# Mutating a minibinder against a PemK/MazF family toxin

An arginine on a beta strand, with aspartates nearby, is the most distinctive residue of this site. The target is a type II toxin-antitoxin system PemK/MazF family toxin from Halobacteria, and its partner is a helical minibinder of 92 residues.

Target: MTPHRGDIVRVDLGGPDDDDTRGSELYKSRRAVVIQNDTGNKFCPTTIVAPLSKGHTEYPFHINLPGSMAELEVDSHVQLDQIRTVDIENRITDHFGRVTDSQLADIDDAIRVSLGLLDR

Starting binder: GKELLRQLKEAHKVLSSALAKYDDEEDDAVNAAKSSKEMKEARKQFAKENPAFDRGREVLNEFVLNQREIEEDPALGRDMLRRMRKAAREAQ

Here is the predicted structure of the unmutated complex.
Amino acid sequence: MTPHRGDIVRVDLGGPDDDDTRGSELYKSRRAVVIQNDTGNKFCPTTIVAPLSKGHTEYPFHINLPGSMAELEVDSHVQLDQIRTVDIENRITDHFGRVTDSQLADIDDAIRVSLGLLDR
Amino acid sequence: GKELLRQLKEAHKVLSSALAKYDDEEDDAVNAAKSSKEMKEARKQFAKENPAFDRGREVLNEFVLNQREIEEDPALGRDMLRRMRKAAREAQ
């Protein structure tokens, strides 16, 4: 079950009783966007995801996705400030679809903002 | 050609919509759990209790994971179209 960059997946981020859940880190089962390159997705046991939360935001490191998308239930935003490496086999449980190319370009810009890679 | 691609996109949307009525229930069950182990157990139990949802989810996962190949091969496209439509009817 190899995810591809831009895929919208379900990720098990664990619960509050798990040793690897800390402070303000997100947990529980959540939808997320795969942001790791596809060579890594194919050959590594892990991928990198940016989780979704419900609602609209105005932060430059969040990308709003409309709830009208078949892949979503409600208006949501992708949190590029909460990116996380996850084990593919043990944490990714479902595949809902994929963001558009335009949305992925916006996500790329938000990654750069979040990681401080470019003057924006 | 273009008609098959249109039908695949429509079937994807219809199947996703049919499964959405279960997604909130599954999330509630899974997110009541306090650990990854309990979350996996709750997901397995939910699938057991909702077999049409589980089957439909497997068809949707297969389409999404292989979408490029399915869209590029008319035989694969027609087979997937039939399977997504069947899964949507069973989940409705």

Every structure and outcome here is computed, and none is measured. Each mutant is compared with the parent, the best design so far. Residues belong to the binder unless marked as the target's.

## Mutant 1: K34L/F53Y

K34 lies in a loop and F53 in helix 3. The start has no reliable bound model, so their contacts are unknown. Does K34L/F53Y cost us any binding?

Prediction: No, modelled binding improves, and this becomes the parent. The binder now docks, with Y53 grazing target R10 and L34 making no lasting contact. These sparse contacts do not explain the gain, and neither mutation can take sole credit.

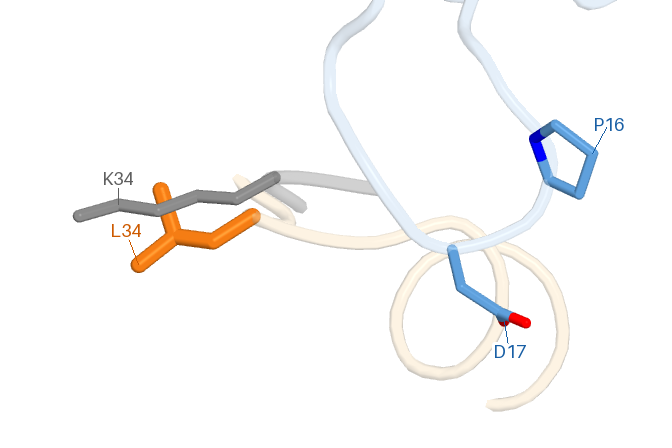
K34L near target P16 and D17, with the old side chain gray, the new one orange and target residues blue. Only one of the repeated predictions is pictured each time, with dashes for its possible hydrogen bonds; a bond that most other predictions lack is treated as absent in the text.

## Mutant 2: K37H/Y53F

K37, in helix 2, has no steady partner, while Y53 brushes target R10. Is K37H/Y53F a better binder than the parent?

Prediction: No, it is computed to be far poorer, and the parent stays. No dependable pose remains. The tyrosine hydroxyl may matter, but K37H could also be responsible.

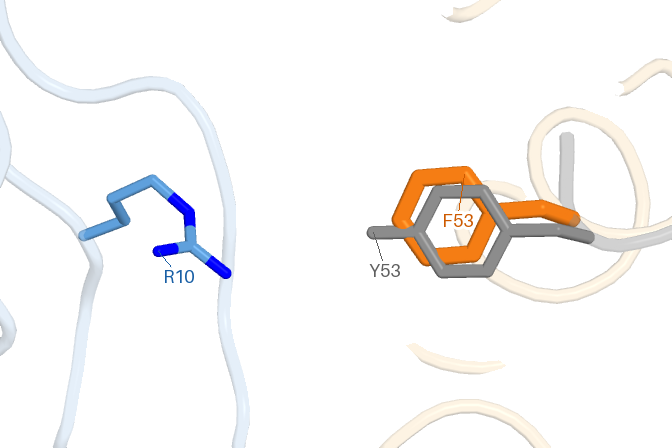
Y53F beside target R10.

## Mutant 3: A33L/L65F

Loop residue A33 lightly touches target K28, and L65 in helix 3 rests against target M1 and H95. If we make A33L/L65F, do we lose affinity?

Prediction: Yes, expected affinity falls sharply, and the pair is dropped. The binder's placement becomes uncertain. Both side chains grow, so either may crowd the interface.

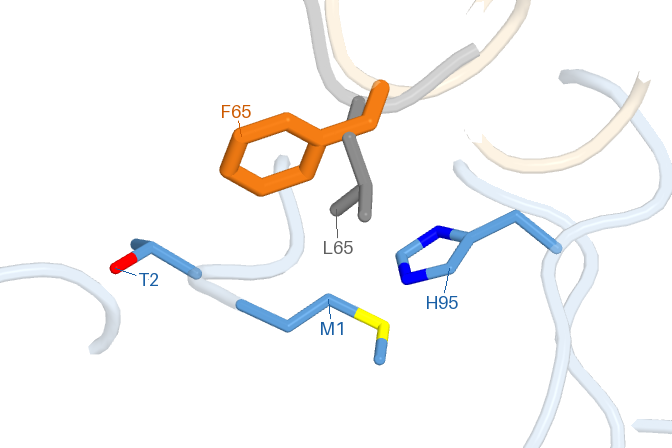
L65F with target M1, T2 and H95.

## Mutant 4: R57E

R57, in helix 3, lies against target D94 and F96 and hydrogen-bonds to the backbone of target H95. Does R57E hurt binding?

Prediction: Yes, it badly hurts modelled binding, so R57 stays. The mutant has no convincing pose, probably because the shorter glutamate cannot replace the hydrogen bond and brings negative charge toward target D94.

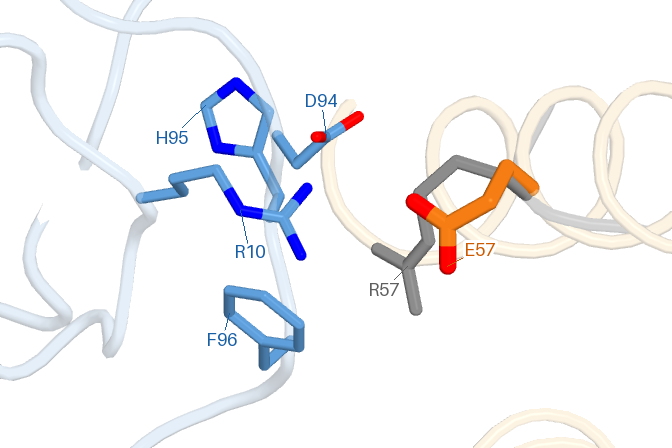
R57E laid onto the parent's pose, with target R10, D94, H95 and F96.

## Mutant 5: R43N

R43, in helix 2, forms a salt bridge with target D12, hydrogen-bonds to target S29 and touches target T93, despite the like charge of target R10 nearby. Does R43N cost us binding?

Prediction: Yes, much of the computed binding is lost, and R43 stays. Docking is no longer reliable. Asparagine likely lacks the reach and charge these contacts need.

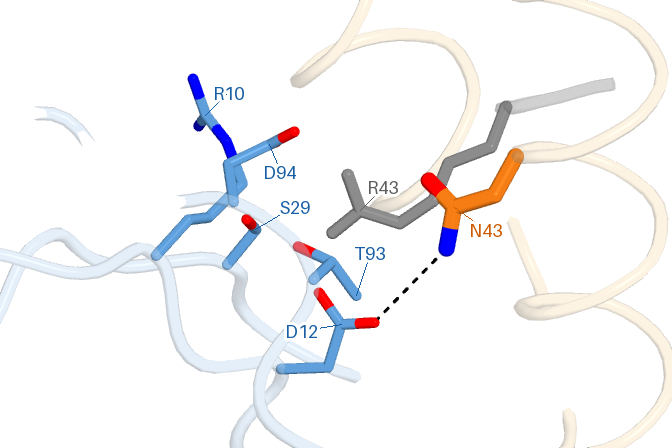
R43N among target R10, D12, S29 and T93.

## Mutant 6: A47R

A47, in helix 2, makes no lasting contact with the target. Does A47R give a better binder than the parent?

Prediction: Yes, it is predicted to be far better and becomes the parent. R47 forms a salt bridge with target D94, which apparently outweighs its closeness to target R10. Elsewhere, L34 and S36 gain backbone hydrogen bonds to target D17 and D18, respectively.

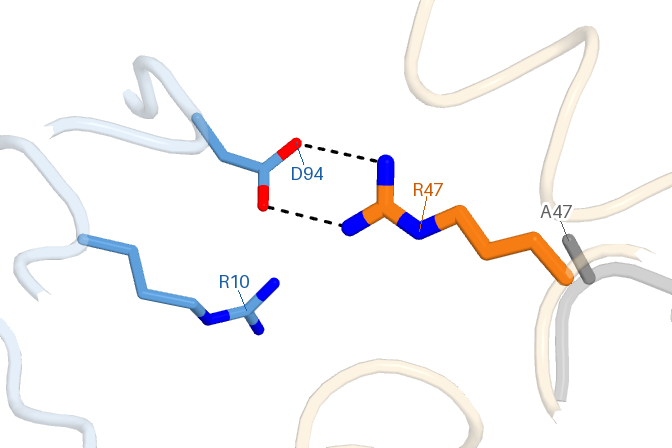
A47R with target R10 and D94.

## Mutant 7: R43Y

In this parent, R43 pairs with target D94 and still contacts target S29 and T93. If we make R43Y, do we lose affinity?

Prediction: Yes, modelled affinity falls steeply, and R43 is retained. Y43 hydrogen-bonds to target D94, but the binder shifts and D27 loses its bonds to target R10 and S29. A rigid, neutral ring seems unable to sustain this polar network.

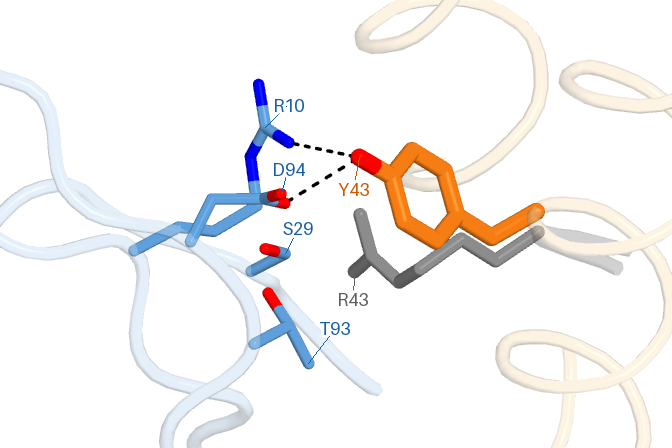
R43Y among target R10, S29, T93 and D94.

## Mutant 8: H12I/K13M

In helix 1, H12 hydrogen-bonds to the backbone of target F96, and K13 leans on target A70. Does H12I/K13M hurt binding?

Prediction: Yes, it hurts computed binding, and neither mutation is kept. Neither new residue holds a contact. Isoleucine's side chain cannot hydrogen-bond, which may explain part of the loss.

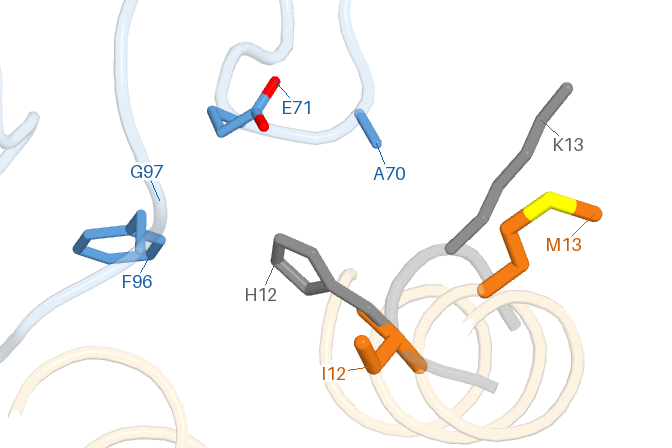
H12I/K13M near target A70, E71 and F96.

## Mutant 9: D23Y

D23, in helix 1, forms a salt bridge with target R10 and touches target F96. Does D23Y cost us anything?

Prediction: Yes, predicted binding drops, so D23 stays. Y23 still meets target F96, but the salt bridge goes, as do the contacts of N31 with target S29 and L34 with target D17. Although R57 gains a bridge to target D94, negative charge seems more useful here than aromatic bulk.

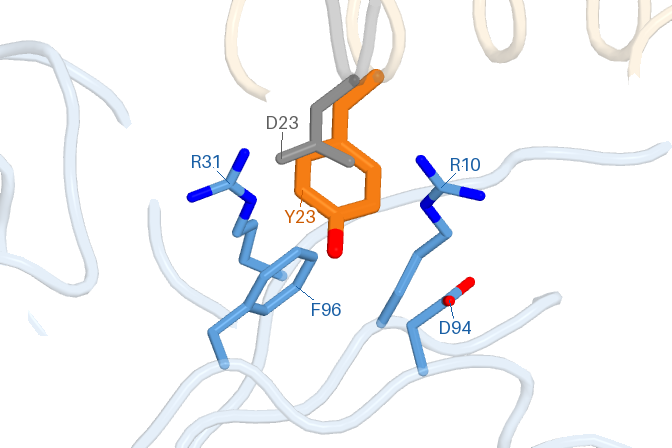
D23Y with target R10, D94 and F96.

## Mutant 10: L60R

L60, in helix 3, only skims target H95. Is the L60R version a better binder?

Prediction: Yes, it is modelled as better and becomes the parent. R60 settles against target F96, while R57 trades its contacts with target H95 and F96 for a salt bridge to target D94, which R43 gives up. Arginine's long, flat-ended side chain suits aromatic neighbours, though the rearrangement may also contribute.

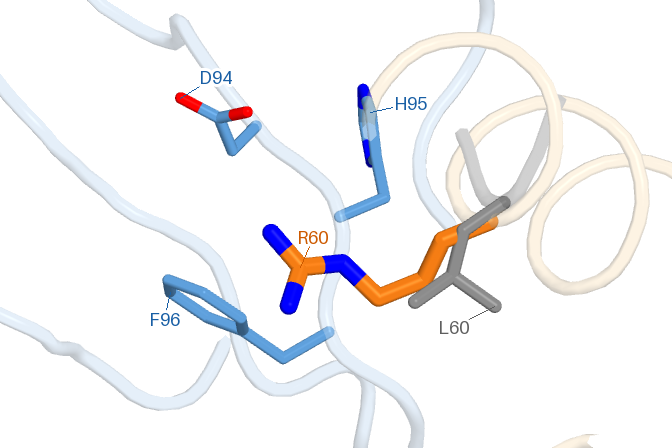
L60R beside target D94, H95 and F96.

## Mutant 11: K40S

K40, in helix 2, just reaches target N90. If we make K40S, do we lose affinity?

Prediction: No, expected affinity is about the same, and the parent stays. S40 has no steady partner, and N31 loses its backbone hydrogen bond to target K28. The lysine appears to contribute little.

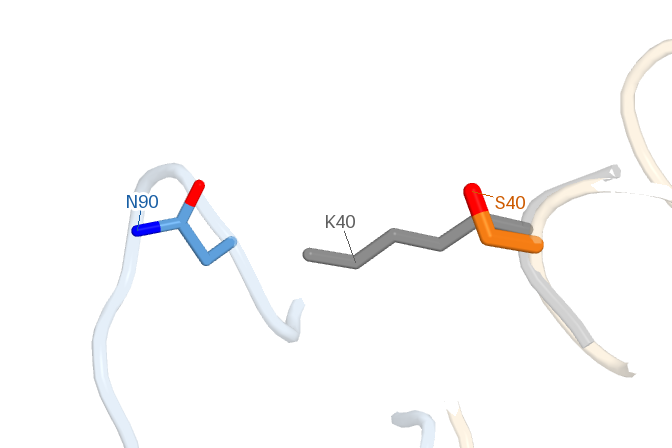
K40S near target N90.

## Mutant 12: V64L

V64, in helix 3, nestles against target H95 and G97, and its backbone hydrogen-bonds to target R98. Does V64L hurt binding?

Prediction: Yes, computed binding suffers greatly, and V64 stays. L64 touches target H95, F96 and G97, but the bond to target R98 disappears, and S16, N31 and N61 also lose contacts. The longer side chain may wedge a close fit apart.

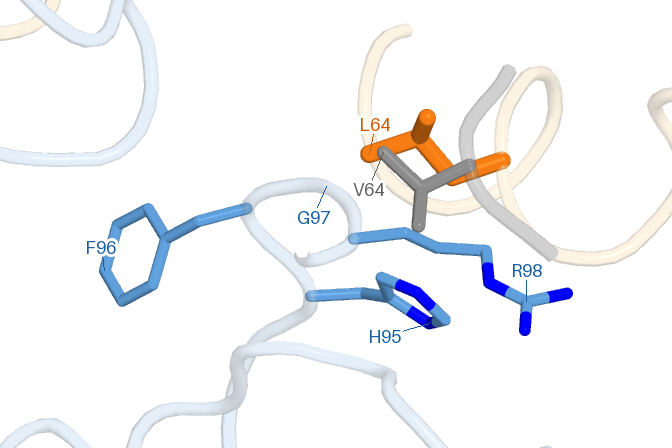
V64L against target H95, F96, G97 and R98.

## Mutant 13: R47S/N61G

R47 pairs with target D94. N61, in helix 3, touches target H95 and hydrogen-bonds to its backbone. Does R47S/N61G cost us binding?

Prediction: Yes, the modelled loss is large, and the pair is dropped. No trustworthy pose remains. Serine cannot form the salt bridge, and glycine removes a side chain and may loosen the helix, so either could be responsible.

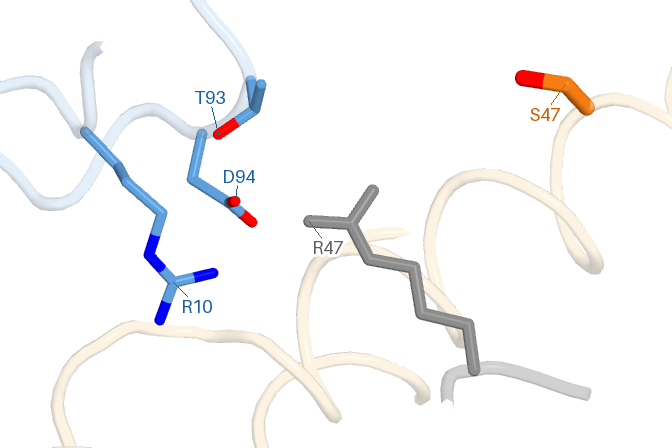
R47S laid onto the parent's pose, with target R10, T93 and D94.

## Mutant 14: K40N

K40 has only its glancing contact with target N90. Is K40N a better binder than the parent?

Prediction: No, they are predicted to be on par, and K40 stays. N40 brushes target D12, while M39 loses that partner and N31 its hydrogen bond to target K28. As with serine, the position seems tolerant of a smaller polar residue.

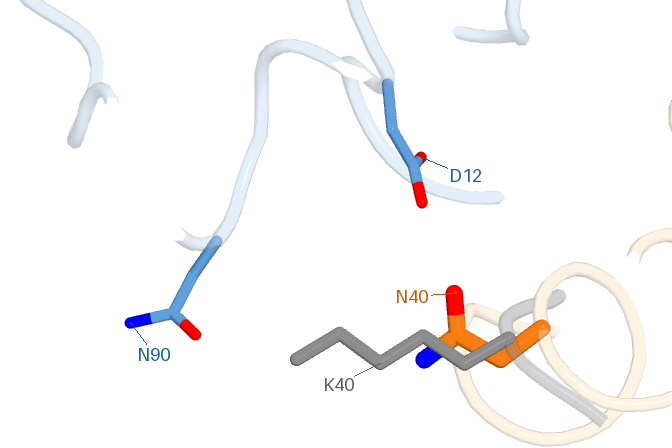
K40N with target D12 and N90.

## Mutant 15: L65Q

L65 sits against target M1 and H95. If we make L65Q, do we lose affinity?

Prediction: Yes, computed affinity falls, so L65 is retained. Q65 touches the same residues, so contacts alone do not explain the drop. A polar amide probably suits the methionine and histidine ring less well than nonpolar leucine does.

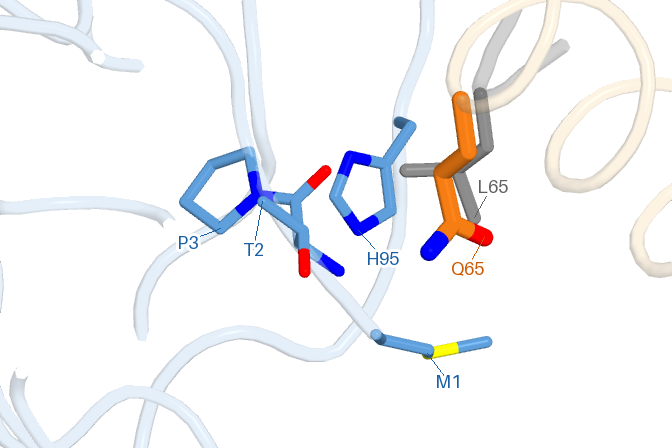
L65Q beside target M1, P3 and H95.

## Mutant 16: R60P/L65I

In helix 3, R60 rests on target F96, and L65 on target M1 and H95. Does R60P/L65I hurt binding?

Prediction: Yes, it severely hurts modelled binding, and neither mutation is kept. The binder no longer docks reliably. Proline may well disrupt the helix, though the effect of isoleucine's branching cannot be separated out.

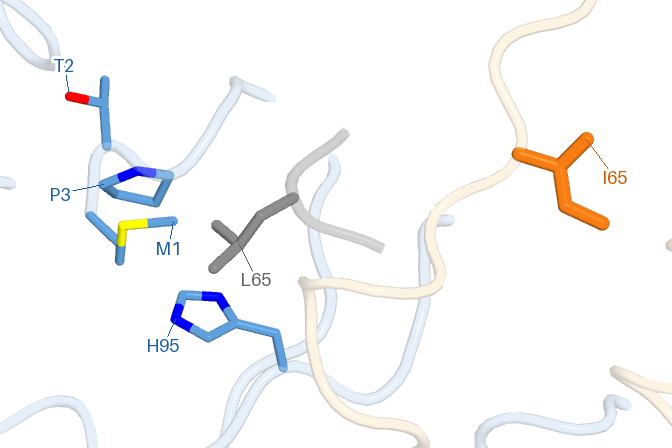
L65I laid onto the parent's pose, with target M1 and H95.

## Mutant 17: L34K/M39K

L34 grazes target G15, P16 and D17. M39, in helix 2, fits against target D12, G14, K28 and S29. Does L34K/M39K cost us binding?

Prediction: Yes, expected binding weakens, and the parent stays. K34 holds no contact, and K39 meets target Y27 in place of methionine's partners. Lost nonpolar packing at either position is a plausible cause.

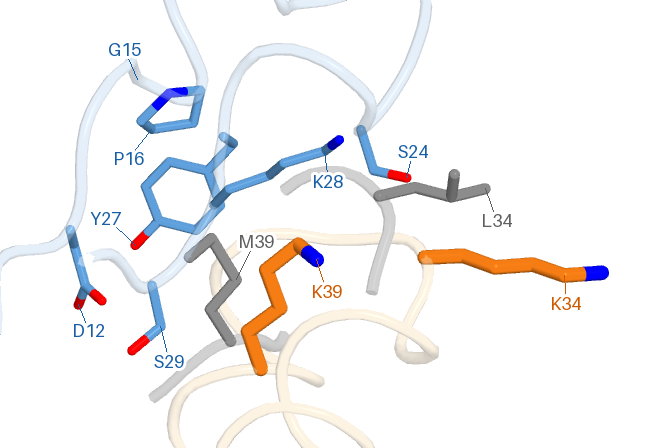
L34K/M39K with target D12, G15, P16, Y27, K28 and S29.

## Mutant 18: H12L/R43L

H12 touches target E71 and bonds to the backbone of target F96. R43 engages target D12, S29 and T93. Is H12L/R43L a better binder?

Prediction: No, it is computed to be far poorer and is dropped. L12 merely skims target F96, L43 keeps only target T93, and D27 loses its bond to target S29. The missing polar bonds likely matter, although each mutation's share is unknown.

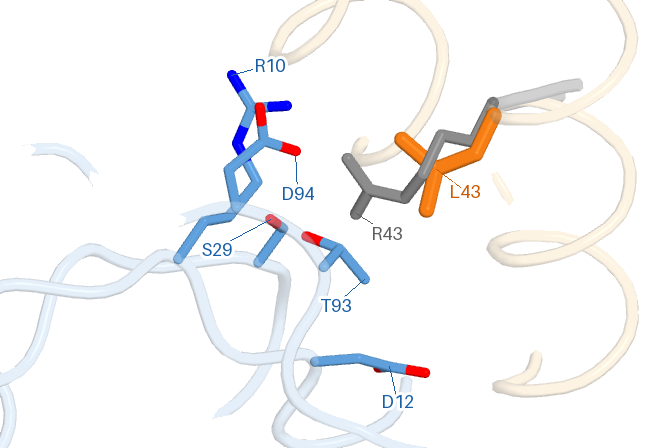
R43L among target R10, D12, S29 and T93.

## Mutant 19: S35R

Loop residue S35 lightly contacts target G15 and D18. If we make S35R, do we lose affinity?

Prediction: No, predicted affinity roughly holds, and the parent stays. R35 lies against target D17 without forming a salt bridge. Any benefit may be offset as N31 loses its hydrogen bond to target K28 and M39 leaves target D12.

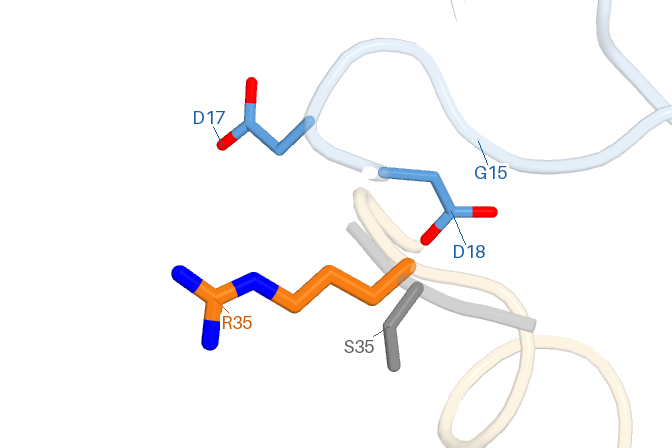
S35R near target G15, D17 and D18.

## What this target wants from a binder

The best design is mutant 10, which carries K34L/A47R/F53Y/L60R and is predicted to bind far better than the start, with a confidently modelled interface.

Final binder: GKELLRQLKEAHKVLSSALAKYDDEEDDAVNAALSSKEMKEARKQFRKENPAYDRGREVRNEFVLNQREIEEDPALGRDMLRRMRKAAREAQ

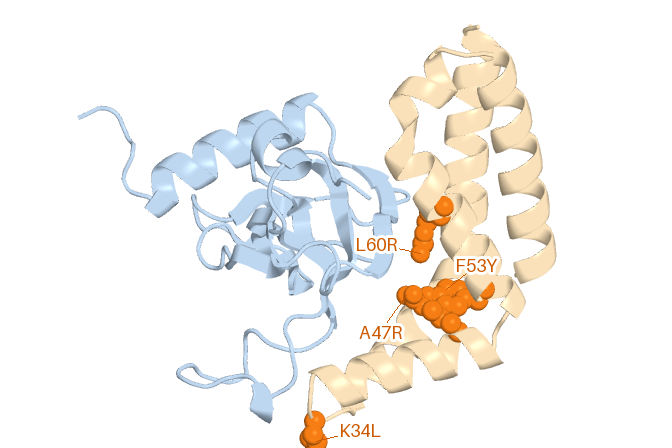
The final complex, with the target pale blue, the binder pale orange and the K34L/A47R/F53Y/L60R side chains as orange spheres.

The predictions favor complementary charges across the target's strands. Acidic D23, E26 and D27 pair with target R10, while R43 reaches target D12, and R47 and R57 reach target D94.

Around target H95 and F96, they favor a close fit: H12 and N61 hydrogen-bonding to the target backbone, R60 against the phenylalanine, compact V64, and nonpolar L65 beside target M1. They also support keeping M39, L34 and Y53, although none is tested alone. Positions 35 and 40 tolerate the polar replacements tried.

The models disfavor replacing R43 with a neutral residue, reversing the charge at 57, trading D23 for an aromatic ring, enlarging V64 or making L65 polar. Proline and glycine in helix 3 also look best avoided, though that evidence comes only from paired mutations.